The target is ribonuclease P protein component from Gammaproteobacteria.

Target sequence: MTSYTFTRELRLLTPAQFKSVFSNPIKASSAEITLLAIPNSEQHPRLGLTVAKRYVKRANQRNRIKRVIRDSFRLNQHNIPHLDIVVLVRNGVMEMENAELNKLIEKLWRKLSRRYNG

Starting antibody Fv, numbered sequentially along each chain: VH: QVQLVQSGAEVKKPGASVKVSCKGSGYNFSIGYIHWVRQAPGQRLEWIGEILPIIELKKYNQKFKGRVTLTVDISASTAYMELSSLRSEDTAVYYCARSDGYDEDYIKLEIWGQGTLVTVSS VL: DVVMTQSPLSLPVTPGEPASISCRSSQSLLDDDGDNLLNWYLQKPGQSPQLLIYGASNRASGVPDRFSGSGSGTDFTLKISRVEAEDVGVYYCMQNLHDPDTFGQGTKVEIK

In silico complex, binder last:
């Protein structure tokens, strides 16, 4: 039976785990969001997500953005390659509505997959 | 140990440009922000801008708009600040400083370079 | 730009005695999360600045517990419970909430 829960093993939690992604990542980006990823040895992808106050100053917007991206990852976890993925947000992401943001992140998962496979 | 080492002092004429380098060691250069801060003689510290090397994400103080360019060379673990159209009031010690790119809440300038004196005189 | 005003600008101290430095901002530094985006730095003679306090009240790594920060909104204080000779230098507050980041004019602490 296929699970779609966002469990602890699907997360990048430590500075060391984030640092490993930054060493030589595959990139997929838009004006608002950049994905950085490296292959992992797990049986699933992992997500590290930061939404810096410096770029998204309102707390409710930071929490909203995190929730939309986490939910998209959770629902797509079986279609995303086995990568450790860090999500970096830029200016303008706060202005996006949930539907737009969801469309964007789903496009970026596909772009990341193409660049890994391609 | 984590260090930032800057290029040496420069003497420039008004209207010229200067490019100050900041080489990082003892950490993964691509994952921390490099900030640039200056201090004119007897004056307060002044924030110029920042860059996140891995994606060249930049933010500038609007006071320097059009005159400052921040760049990086990740393979050399070096950040650069170029300031153009120099004026006498640009005479200052220029510092680079590193903050952790992971802290969502606070900008902490924890590691500083030794400073680079730039003198602008005719 | 947010103006950061420090008081006093010069603070002669006797070793072993307390010291207190005020920093006032022209706008609130309290963010949506209830955090105050105010840091304190010390620049010792001939040295680069070093971080002492972040988020108004959190000591940076390696900073002695004689240093403490307090305040909220527009009014902030750095206290040194017992000044030591190594504490001389210029103390700066810095705000990171409003663009651009700005510093206070500095408070020179020296042994009298």

Every structure and outcome here comes from computation, not from experiment.

## Mutant 1

Q: What does VL D99L in CDR-L3 do to the starting design, our first template?

A: It scores about the same and is dropped. With either aspartate or leucine, the antibody cannot be placed reliably on the target, so there are no contacts to compare.

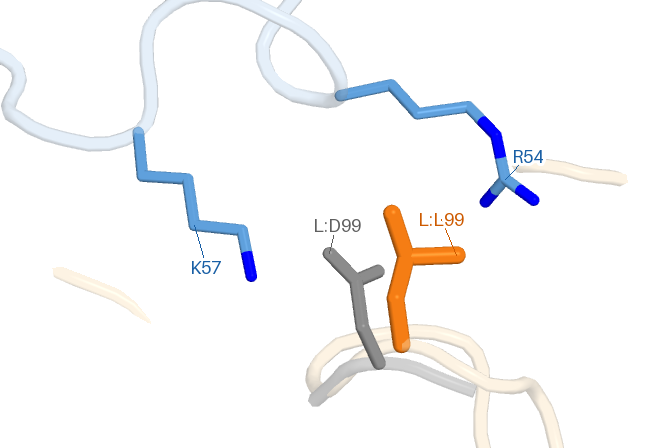
VL D99L near target R54 and K57, with the old side chain gray, the new orange and target residues blue. Dashes in these pictures mark polar contacts in a single prediction; the discussion ignores those that don't recur across predictions.

## Mutant 2

Q: How does VH I31D in CDR-H1 fare?

A: It scores above the template and replaces it. A credible complex now emerges, with VH D31 against target F22. An acid may suit this lysine- and arginine-rich protein, although it forms no salt bridge here.

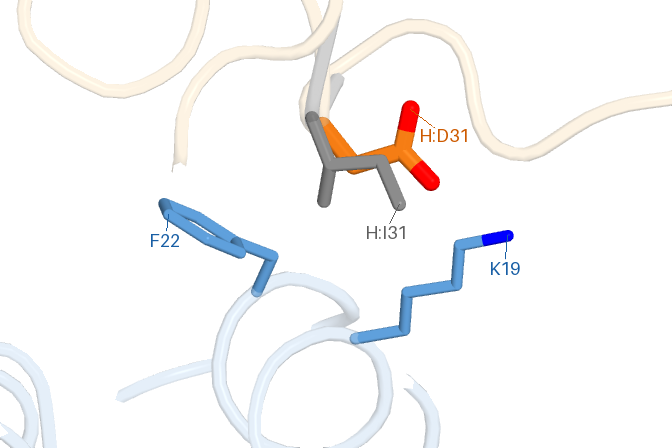
VH I31D beside target K19 and F22.

## Mutant 3

Q: What happens with VH E50M + VH E104Y + VL D99E?

A: The mutant scores far below the template and is discarded. Previously, VH E50 formed a salt bridge with target R54 and a hydrogen bond with Y55, VH E104 paired with target K66, and VL D99 grazed target K57. Now no dependable arrangement remains. Losing two salt bridges is a plausible cause, as is the tyrosine's bulk, but no swap is tested alone.

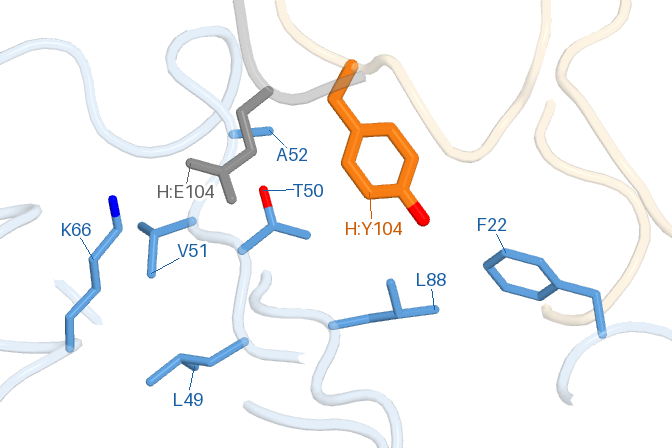
VH E104Y among target T50, V51, A52 and K66.

## Mutant 4

Q: Where does VH L57D + VH G101L land?

A: It scores above the template, and both swaps stay. In CDR-H3, VH L101 rests on target F22, which glycine only brushed. In CDR-H2, VH D57 gives up most of leucine's contact with target Y55 and R90. Covering the aromatic ring of F22 may outweigh that loss, though either swap could be responsible.

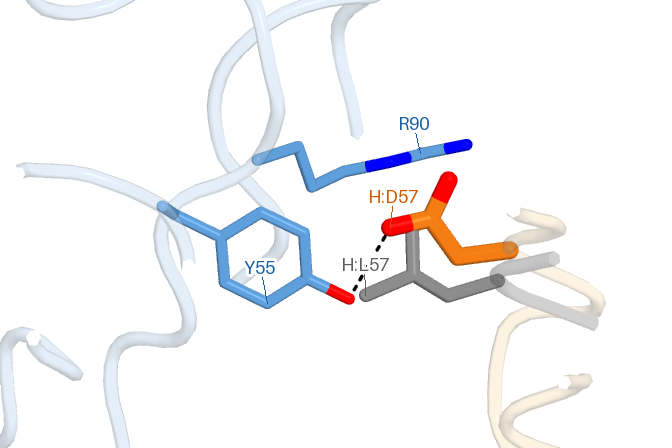
VH L57D beside target Y55 and R90.

## Mutant 5

Q: What about VH Y102L in CDR-H3?

A: Scoring above the template, it takes over. Leucine keeps tyrosine's contacts with target F18, K19 and F22 and adds P15, suggesting that a smaller, branched side chain fits this helix face better. Nearby, VH D100 gains a salt bridge to target K19, although the positive VH R98 also comes close to that lysine.

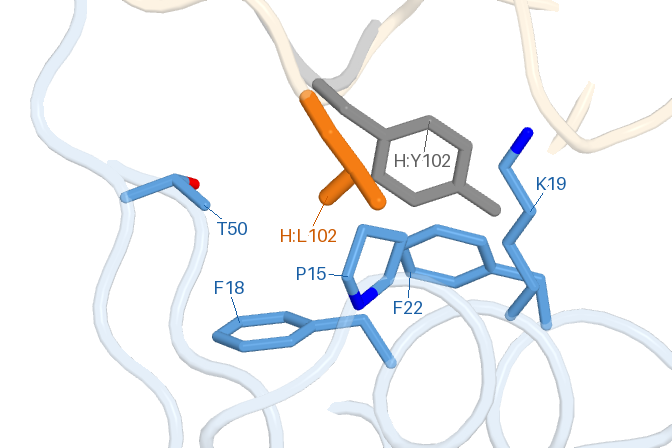
VH Y102L with target P15, F18, K19 and F22.

## Mutant 6

Q: How does VH S99A + VH D105N + VL L97F compare?

A: It scores level with the template, which stays. VH 99 has no lasting target contact either way. VH N105 still lies against target K53 but loses the salt bridge, while VL F97 keeps a backbone hydrogen bond to target K57 and adds packing there. The changes may offset each other or simply matter little.

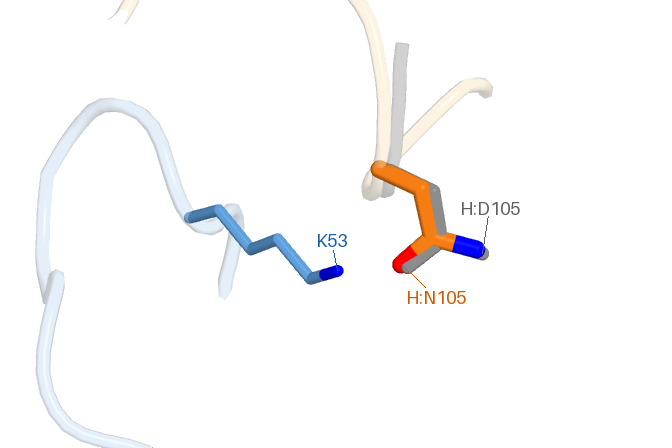
VH D105N beside target K53.

## Mutant 7

Q: What follows from VH L101T?

A: It scores below the template, so leucine remains. Both residues touch target F22, but the smaller, more polar threonine probably covers the ring less well.

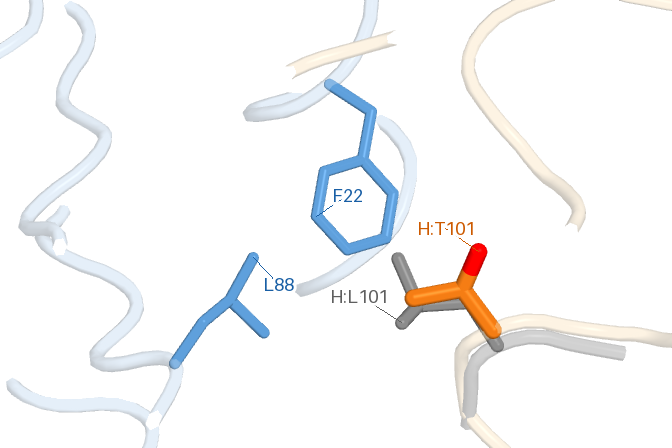
VH L101T near target F22 and L88.

## Mutant 8

Q: What is the effect of VH E50D + VL D32E?

A: The pair scores about even with the template and is set aside. The shorter VH D50 keeps the salt bridge to target R54 but loses packing there and the hydrogen bond to Y55. In CDR-L1, VL E32 still touches target R58, without aspartate's salt bridge to it or hydrogen bond to the A59 backbone. Those details appear dispensable.

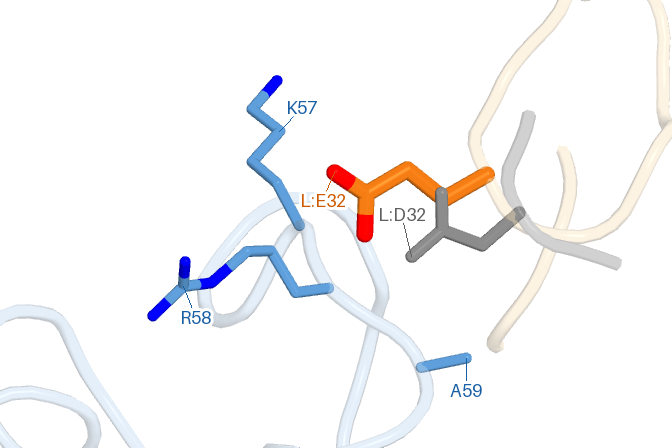
VL D32E with target K57, R58 and A59.

## Mutant 9

Q: How does VH L52F + VH D105S do?

A: This mutant scores below the template, and neither swap is kept. VH F52 presses on target L88, which leucine hardly reached, but VH I55 loses its own contact there. VH S105 loses the salt bridge and most packing with target K53. Either disturbance could explain the drop.

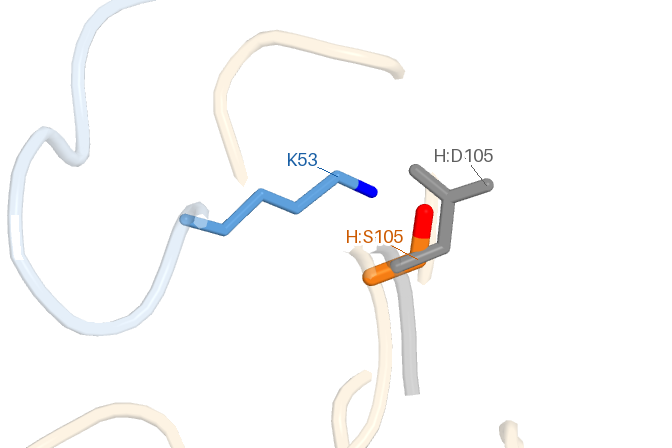
VH D105S beside target K53.

## Mutant 10

Q: What comes of VH Y33V + VL D32W?

A: It scores much like the template, which stands. VH V33 loses tyrosine's contact with target Y55. VL W32 lies along target K57 and R58, giving up aspartate's polar bonds. New contacts from VH S30 and VH D31 to the target helix may compensate.

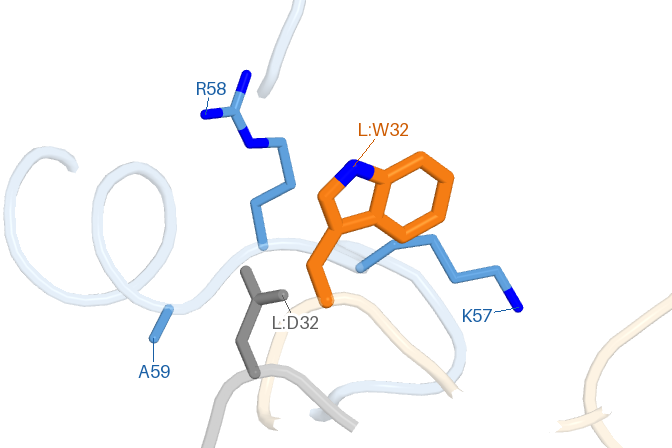
VL D32W with target K57, R58 and A59.

## Mutant 11

Q: And VL D32Q + VL D35Q?

A: The score is essentially unchanged, and both aspartates stay. The glutamines lose salt bridges to target R58 and K53, yet VL Q32 still touches the former and VL Q35 hydrogen-bonds to the latter. CDR-L1 apparently does not need every charge, perhaps because VL D31 and VL D33 remain.

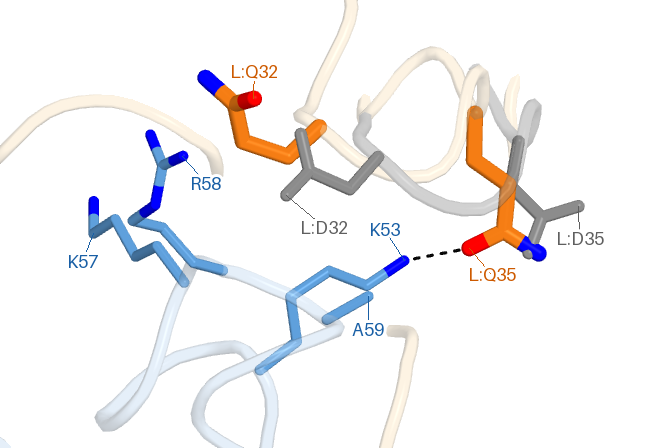
VL D32Q + VL D35Q near target K53, K57, R58 and A59.

## Mutant 12

Q: What does VH D57P do?

A: It scores below the template and is dropped. In the current template, VH D57 forms a salt bridge with target R90, whereas proline makes no consistent contact. The lost charge pair is a likely cause, and proline may also constrain the backbone.

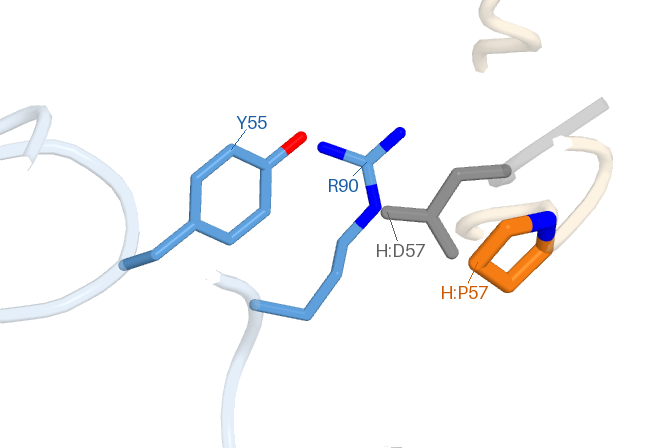
VH D57P beside target Y55 and R90.

## Mutant 13

Q: Where does VH Y33W fall?

A: It roughly ties with the template, so tyrosine stays. The larger ring reaches target R54 as well as Y55, but VH E50 stops packing against that arginine. One contact may merely replace another.

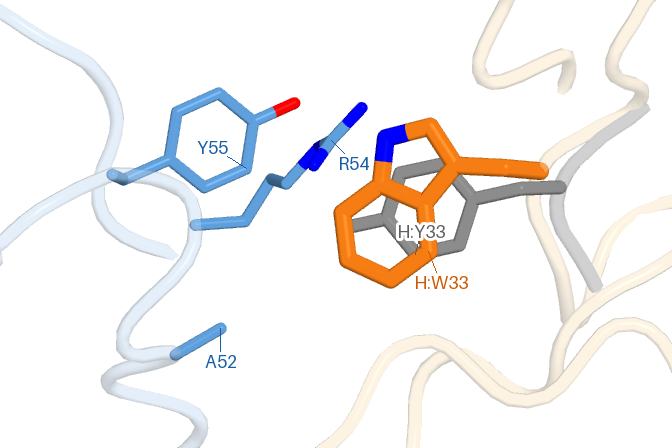
VH Y33W with target A52, R54 and Y55.

## Mutant 14

Q: How does VH N28H + VH E50M turn out?

A: It scores below the template and is not kept. VH 28 only skims the target helix before and after. VH M50 still touches target R54 but loses the salt bridge, along with the hydrogen bond to Y55. Since both mutants with methionine here fall and the one with aspartate holds, the charge probably matters, though none isolates it.

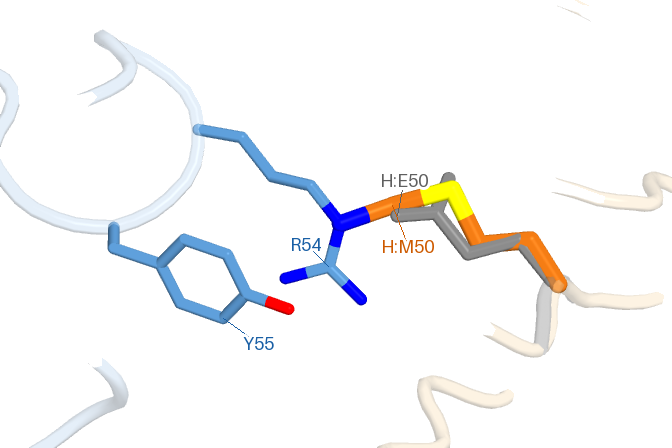
VH E50M beside target R54 and Y55.

## Mutant 15

Q: What happens with VH E104I + VH D105N + VL L97F?

A: The trio scores above the template and is carried forward. VH I104 keeps glutamate's packing with target T50 and A52 and its backbone-to-backbone hydrogen bond with K53, but loses the V51 contacts and K66 salt bridge. VH N105 touches target K53 without a charge pair, and VL F97 retains the backbone bond to target K57.

These losses do not explain the gain. The latter two swaps appear in mutant 6 without benefit, hinting that isoleucine suits a partly buried site, but that mutant also carries VH S99A, so the credit is uncertain.

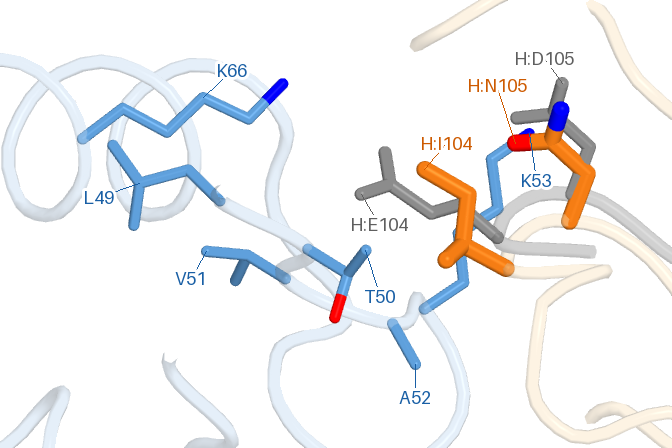
VH E104I + VH D105N among target T50, V51, A52, K53 and K66.

## Mutant 16

Q: What about VH D103N + VL N96V?

A: It scores below the template, which is retained. Before and after, VH 103 has no stable target contact and VL 96 only grazes target R54. The effect may be indirect, through loop shape: VH I104 loses its packing with target T50 and its backbone bond to K53.

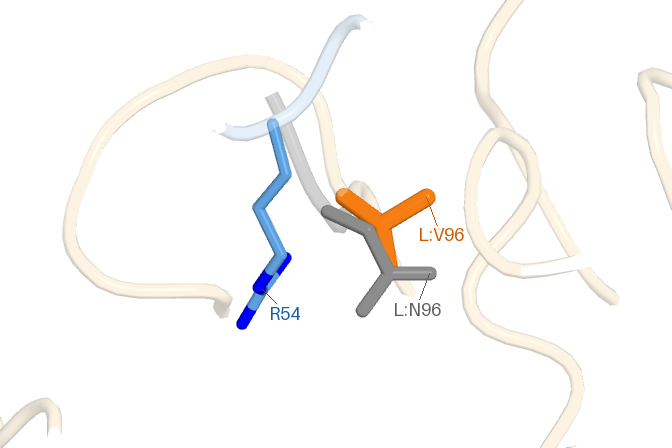
VL N96V near target R54.

## What this target wants

Mutant 15 is the overall best and scores far above the start. It carries VH I31D + VH L57D + VH G101L + VH Y102L + VH E104I + VH D105N + VL L97F.

Final sequence: VH: QVQLVQSGAEVKKPGASVKVSCKGSGYNFSDGYIHWVRQAPGQRLEWIGEILPIIEDKKYNQKFKGRVTLTVDISASTAYMELSSLRSEDTAVYYCARSDLLDINYIKLEIWGQGTLVTVSS VL: DVVMTQSPLSLPVTPGEPASISCRSSQSLLDDDGDNLLNWYLQKPGQSPQLLIYGASNRASGVPDRFSGSGSGTDFTLKISRVEAEDVGVYYCMQNFHDPDTFGQGTKVEIK

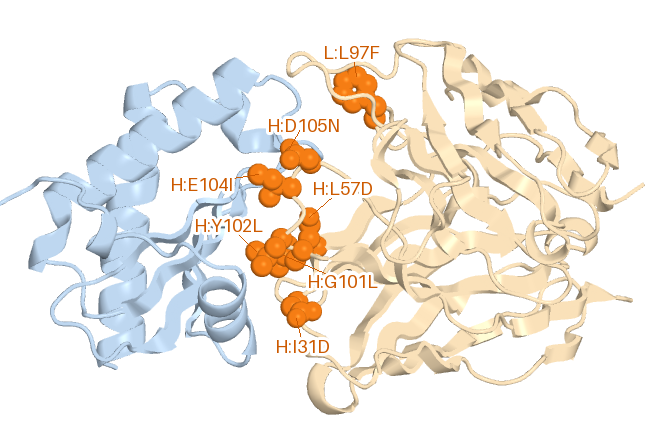
The final complex, with the target pale blue, the binder pale orange and side chains that differ from the start as orange spheres.

The predictions favor aliphatic side chains on the target's nonpolar patches. Leucines at VH 101 and 102 cover the helix around target F22, VH I54 and VH I55 reach target strand residues L36, T34 and L88, and VH I104 sits against target T50 and A52 with its backbone bonded to K53.

Around these, they favor acids facing basic residues: VH E50 and VL D101 at target R54, VH D100 at target K19, and the CDR-L1 aspartates at target K53, R58 and R62. Aspartate is also favored at VH 31, beside target F22, and at VH 57, which ends up hydrogen-bonded to target Y55. VH 33 and VL 32 appear tolerant, and not every salt bridge is needed.

For predicted binding, avoid threonine at VH 101 and proline at VH 57. On the weaker evidence of combined swaps, also avoid removing the acid at VH 50, pairing VH L52F with VH D105S, or pairing VH D103N with VL N96V.